The target is a YdhG-like domain-containing protein from Terriglobia, possibly one domain of a longer chain. The site is a stretch of its strands with the loops and helical residues around them, and the binder is a minibinder of 67 residues.

Target sequence: MAAPVPPPNPEHLKFLAVYGPEITDLALAVRRLVMEEARGAVELIYDAYSAVASGYSFTGRPSDACIHIAVYAKWVNLGFTHGADLPDPQGILQGTGRQVRHIRIASVDDLKRPFVRKFVKAAVARAIRSDKPAAPASVVRAIYARRRRPL

Starting binder: QKEKYKKKAKKIIDEVKSKSKSGKLSKDHFMLLPGKVEDSDPSEEFYSVLMDAIDDEEFDDNDEFNQ

Folding the sequences together gives this model.
Amino acid sequence: MAAPVPPPNPEHLKFLAVYGPEITDLALAVRRLVMEEARGAVELIYDAYSAVASGYSFTGRPSDACIHIAVYAKWVNLGFTHGADLPDPQGILQGTGRQVRHIRIASVDDLKRPFVRKFVKAAVARAIRSDKPAAPASVVRAIYARRRRPL
Amino acid sequence: QKEKYKKKAKKIIDEVKSKSKSGKLSKDHFMLLPGKVEDSDPSEEFYSVLMDAIDDEEFDDNDEFNQ
């Protein structure tokens, strides 16, 4: 049996709490899937007040993150920073920019589709590494809103 | 609708770049920009347009890992 996925950083849970239990649980399920495959990655957590995101980087640098999770009010995007490089002969990945692709996750059933873990594995296999890997960690990387946004 | 979203996305990106030392976006901006929009309930179409626009930018990759 594989080692357990590290528990969420308490601040990450606090940020997610604004979404209510259904989206929070979905975001944590996506996180579990990603971290099961990306063992040893640094989890970089971002709070932008109206969105919560995390990036998964084996070097700890944001520029080297291979996978990200973006949580919105009613869905979660599982993102691939260099998704254009992933094998996708069936055209499943969404996005039309230079590199970034994603899968929209609106329910746990979407996570059960086999292609989700397949893409996560492919992204992890291609992830930038260093000869001096960062220790695994789950850290708040940035809160860009230095004050509460006006509502 | 799509053209309105592209214009809004460009405005957001240009504002952030104007405040950056390098004149470029960072990867931290990539992660934070969707949540910094003033419309706190943008459509999935707007997020897609914004992310495509961000993805097309040059990035300042001079970031560091320090915990």

Every structure and binding effect here is computed, and none is measured.

At the start, the binder's second helix lies against the target's Y46, H68 and P62. Its third helix reaches the target's Y72, W75 and the loop around G97, while its acidic tail meets the target's R61 and S63. Each variant changes the binder and is compared with the working design, the best so far.

We begin with L to F at position 32, and predicted binding is weaker. In the second helix, the leucine rests on the target's Y46, A48, A142 and Y144. The ring loses A142, and the binder's neighbouring M31 slips off the target's A53 and S54, which suggests limited room.

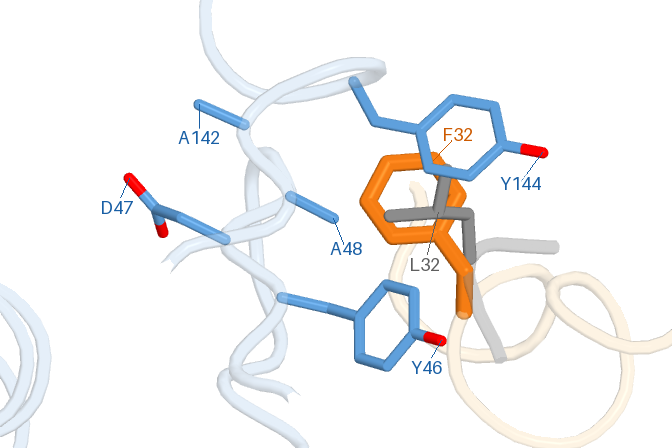
L to F at position 32 beside the target's Y46, A48, A142 and Y144, with the old side chain gray, the new one orange and target residues blue. These views use one predicted model apiece and draw its polar contacts as dashes; the text counts only contacts that most of the models share.

Next come V to L at position 37 and D to L at position 52, for a large predicted loss. The loop valine has no steady contact, but the aspartate, in the third helix, hydrogen-bonds to the target's T96 and the backbone of G97. Leucine cannot do that, which is a plausible cause, though the variant cannot be placed reliably and the two changes are not separated.

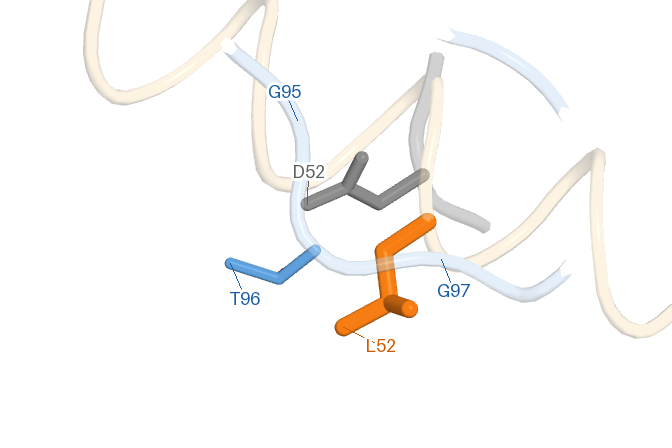
D to L at position 52, with the target's G95, T96 and G97.

With D to A at position 28 and D to N at position 63, the variant is a far poorer predicted binder. The binder's D28 bonds to the target's Y46 and R141, and its D63 to the target's R61 and S63. Both salt bridges lose their negative partner, and no dependable pose emerges. Either change could be responsible.

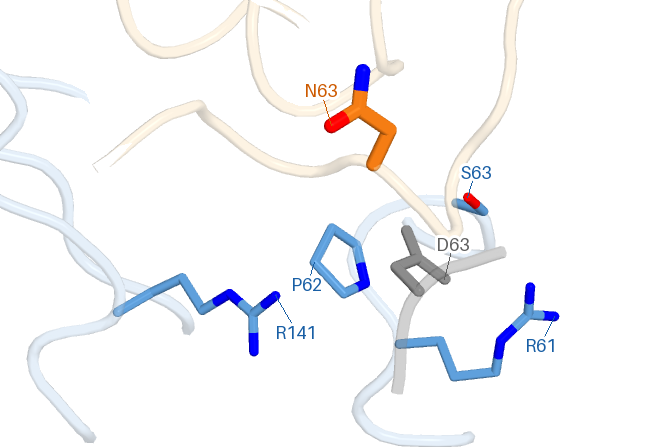
D to N at position 63, laid onto the earlier design's pose, near the target's R61, P62, S63 and R141.

Now take M to F at position 31. Predicted affinity increases. This second-helix residue keeps the target's Y46, S54 and H68, gives up A53 and adds G55 and P62. A flat ring probably covers this patch better than a flexible methionine, especially over a glycine, which leaves space above the strand. This becomes the working design.

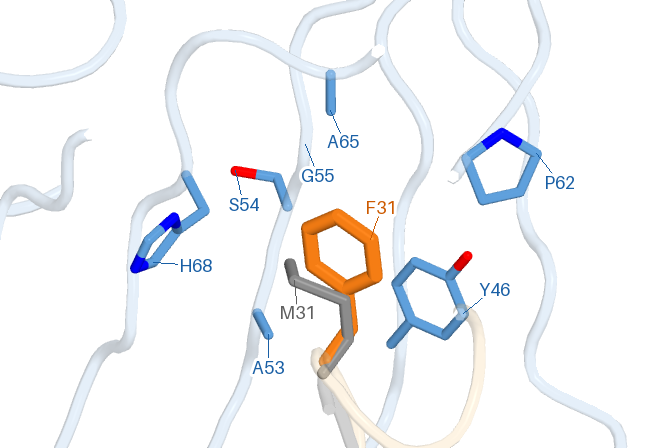
M to F at position 31, among the target's Y46, S54, G55, P62 and H68.

Combining L to W at position 32 with D to H at position 39 is inferior by the score. Tryptophan touches the same target residues as leucine, and the loop histidine adds contact with the target's R148 and L151. The binder's F31, however, loses the target's S54. Crowding by a ring at 32 would fit again, though the histidine may contribute.

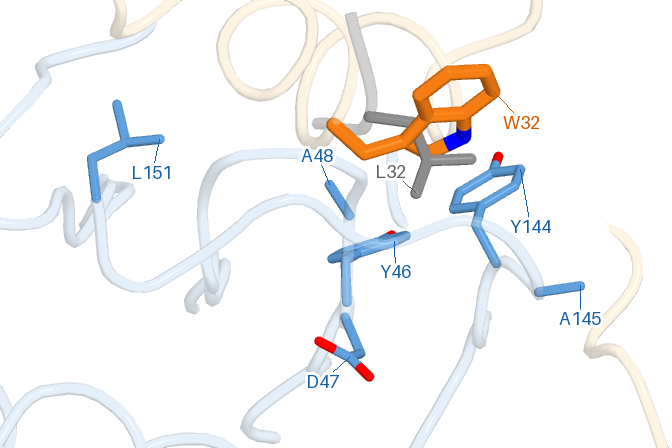
L to W at position 32, with the target's Y46, A48 and Y144.

D to N at position 61 leaves predicted binding about the same. In the tail, the aspartate only grazes the target's R61 and S63, while the asparagine forms hydrogen bonds with both. The charge here seems dispensable, but we keep the working design.

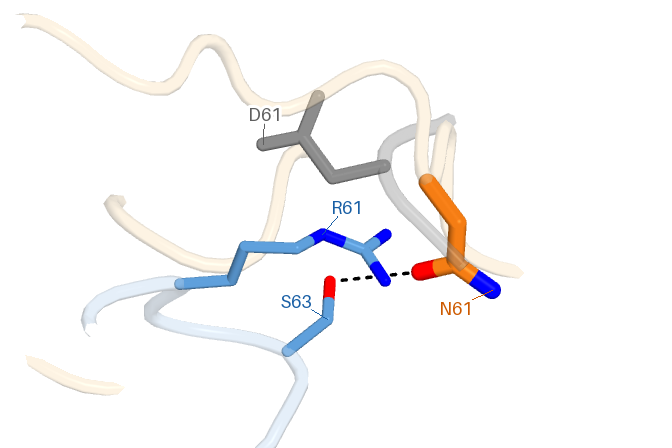
D to N at position 61, near the target's R61 and S63.

When K to L at position 19 joins G to S at position 35, predicted affinity decreases sharply. Position 19, in the first helix, has no steady target contact either way. The loop glycine makes a backbone hydrogen bond to the target's S50, and serine loses it, resting on A48 instead. The loop may need glycine's small size and backbone freedom.

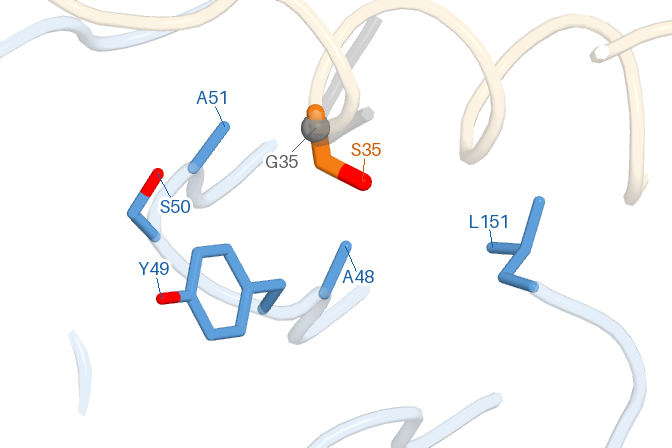
G to S at position 35, by the target's A48, Y49 and S50.

K to W at position 27, together with K to L at position 36, gives a better predicted binder. In the second helix, tryptophan keeps the target's P62 and S63 and extends to T81. The loop leucine settles against the target's Y144, and the backbone around it gains hydrogen bonds to Y49 and S50. Hydrophobic faces plausibly suit a proline and a tyrosine better than lysines do. The credit cannot be divided, and both changes are carried forward.

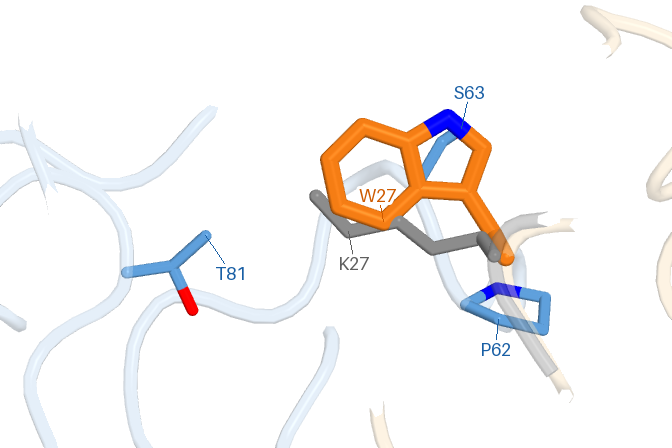
K to W at position 27, with the target's P62, S63 and T81.

For S to Q at position 40 with S to V at position 48, predicted affinity is essentially unchanged. The loop glutamine keeps a backbone bond to the target's A73 and adds packing against R148 and L151. In the third helix, valine only brushes the target, as serine does. The added contact brings no evident benefit, and neither change stays.

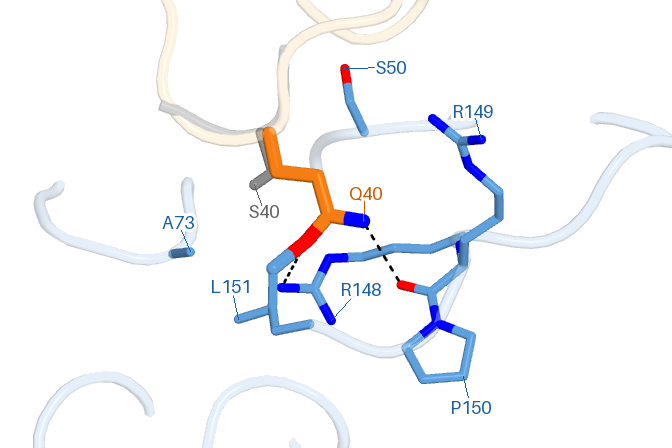
S to Q at position 40, near the target's A73, R148 and L151.

S to T at position 48 and D to Y at position 56 produce a large predicted loss. Threonine meets the target's G95, and tyrosine its Q99 and V100, where the old residues make little contact. Meanwhile the binder's D55 loses a hydrogen bond to the target's R98 backbone, and its E44 loses the salt bridge to R104. Since the similarly shaped valine appears tolerated at 48, the tyrosine is the likelier cause.

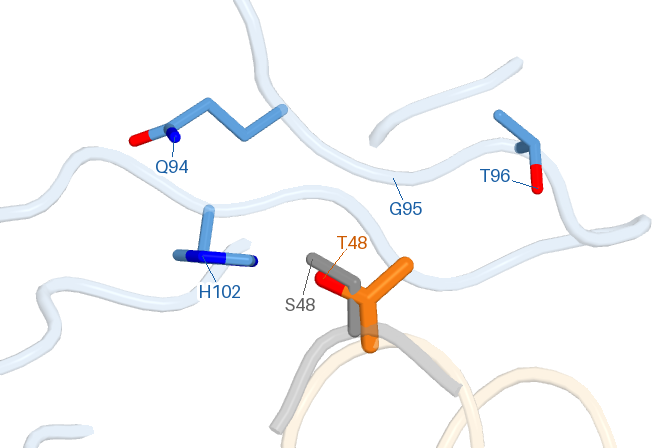
S to T at position 48, with the target's Q94, G95, T96 and H102.

With D to L at position 28, predicted binding is much weaker. Leucine lies against the target's Y46, A48 and A142, but replaces neither the hydrogen bond to Y46 nor the salt bridge to R141. The pose shifts, and the binder's F31 leaves the target's G55, P62 and A65. The aspartate appears to hold the helix in place, consistent with the earlier variant carrying alanine here.

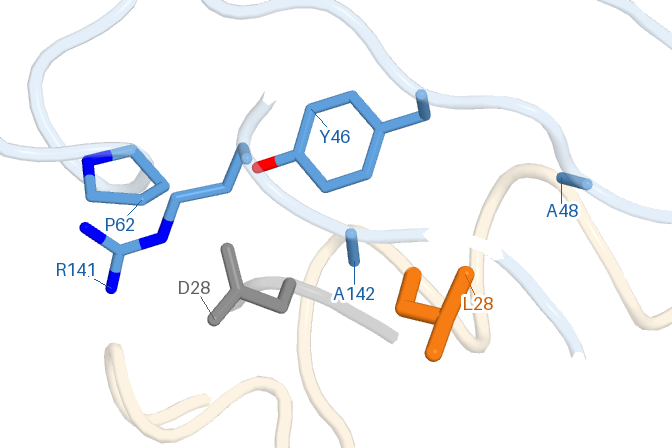
D to L at position 28, among the target's Y46, A48, R141 and A142.

L to N at position 32 makes a poorer predicted binder. Where leucine packs against the target's Y46, A48 and A142, asparagine hardly reaches them. A short polar group seems ill suited to this largely nonpolar patch.

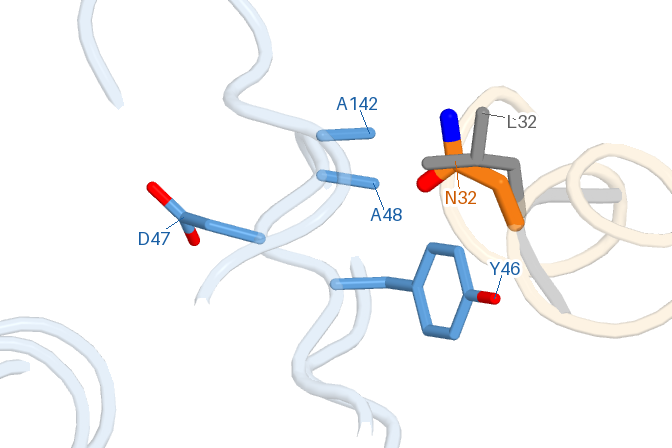
L to N at position 32, beside the target's Y46, D47, A48 and A142.

Pair Y to N at position 47 with Q to L at position 67, and predicted affinity decreases. The third-helix tyrosine spans the target's Y72, N77 and H102, whereas asparagine retains only Y72, albeit with a hydrogen bond. The last residue of the binder has no steady contact in either form, so lost packing at 47 is the more likely explanation.

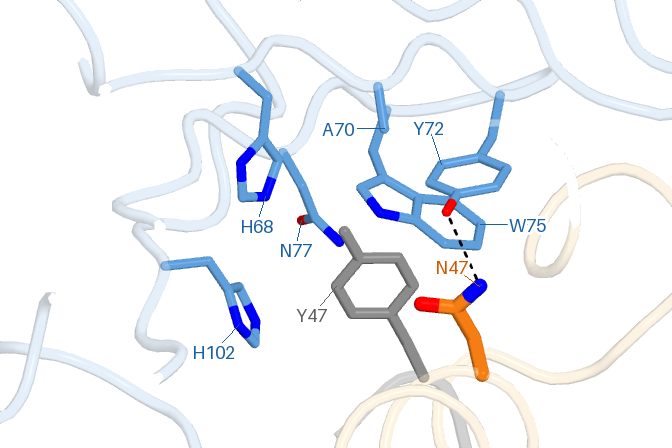
Y to N at position 47, with the target's Y72, N77 and H102.

E to D at position 44 is about level by the score. The shorter acid, in the third helix, still hydrogen-bonds to the target's Q94 and H102 and pairs with R104. Either length apparently serves, and the glutamate remains.

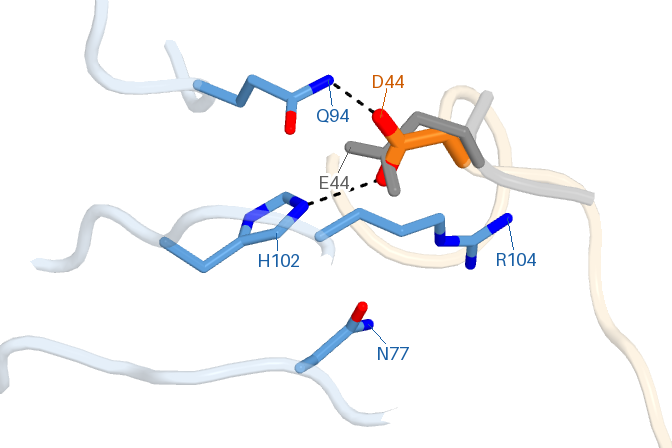
E to D at position 44, facing the target's Q94, H102 and R104.

P to I at position 42 brings a predicted gain. Just before the third helix, proline sits on the target's Y72 and W75. Isoleucine keeps both and reaches S50, while the binder's E44 gains a hydrogen bond to the target's N77. A branched hydrophobic chain may fill the space by these rings more fully. It joins the working design.

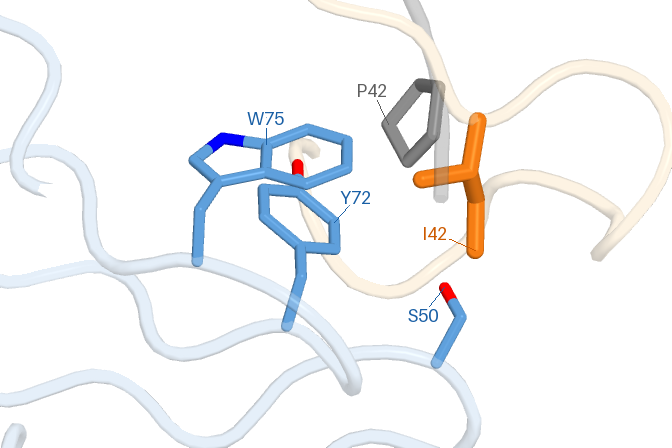
P to I at position 42, against the target's S50, Y72 and W75.

After L to V at position 32, predicted binding holds steady. Valine keeps the target's Y46 and trades A142 for Y144. Taken with the other variants here, this suggests a preference for a modest aliphatic side chain. We retain leucine.

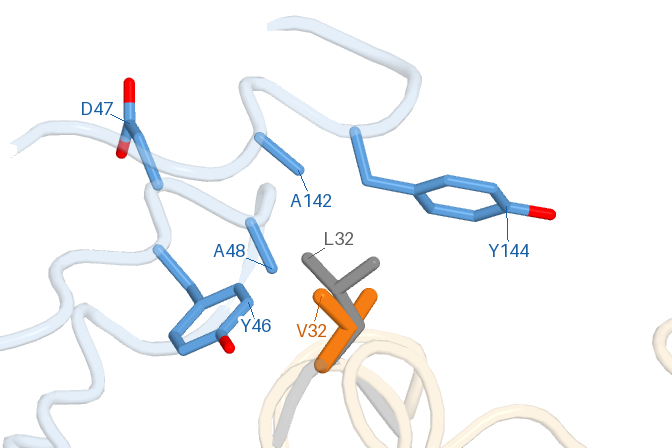
L to V at position 32, with the target's Y46, A142 and Y144.

Y to W at position 47 with E to F at position 64 is far inferior by the score. Tryptophan touches the same target residues as tyrosine, although the binder's E44 loses its bond to the target's N77. In the tail, phenylalanine lies on the target's R61, where glutamate had only skimmed R141. These contacts do not explain so large a drop, nor show which change causes it.

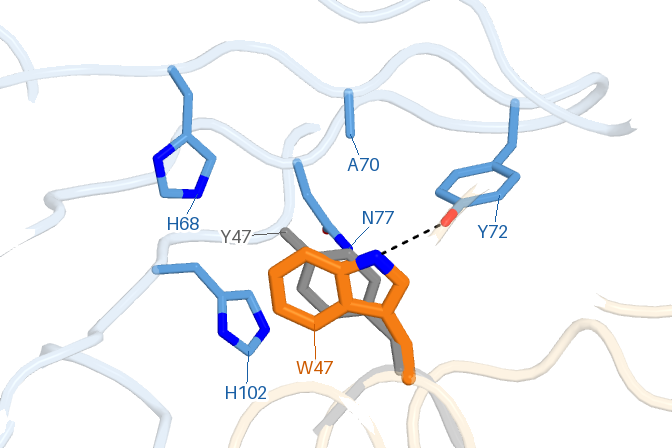
Y to W at position 47, among the target's Y72, N77 and H102.

The best design overall therefore carries W27, F31, L36 and I42, and is a far better predicted binder than the start, with a confidently modelled interface.

Final binder: QKEKYKKKAKKIIDEVKSKSKSGKLSWDHFFLLPGLVEDSDISEEFYSVLMDAIDDEEFDDNDEFNQ

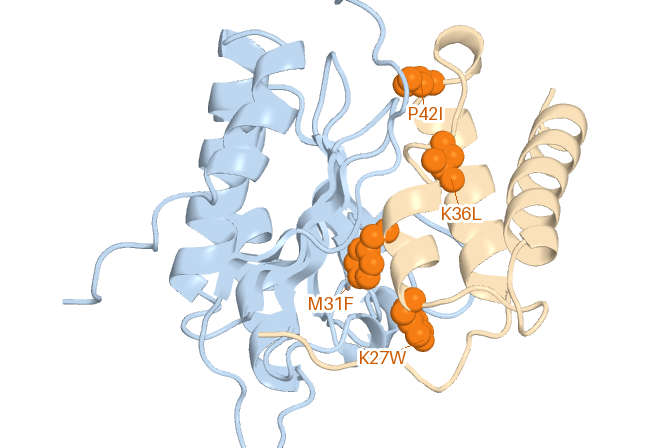
The whole final complex, with the target pale blue, the binder pale orange and the side chains that differ from the start as orange spheres.

So what does this target want? The predictions favor hydrophobic packing held in place by acidic anchors. They favor phenylalanine at binder position 31, over the target's Y46, G55 and H68, and isoleucine at 42, against its Y72 and W75. As a pair, they favor tryptophan at 27 by the target's P62 and leucine at 36 by its Y144. Position 32 does best with leucine or valine, and 44 accepts either acid.

The clearest anchor is the binder's D28, facing the target's Y46 and R141. The binder's G35, Y47, D52 and D63 also look worth keeping, though each is changed only alongside another residue, and its D55, never changed, grips the backbone of the target's R98 to V100. The predictions argue against rings or asparagine at 32, against a hydrophobic residue at 28, and, less surely, against adding aromatic bulk at 56 or 64. Extra contacts alone do not ensure stronger predicted binding, particularly when existing hydrogen bonds and salt bridges are lost.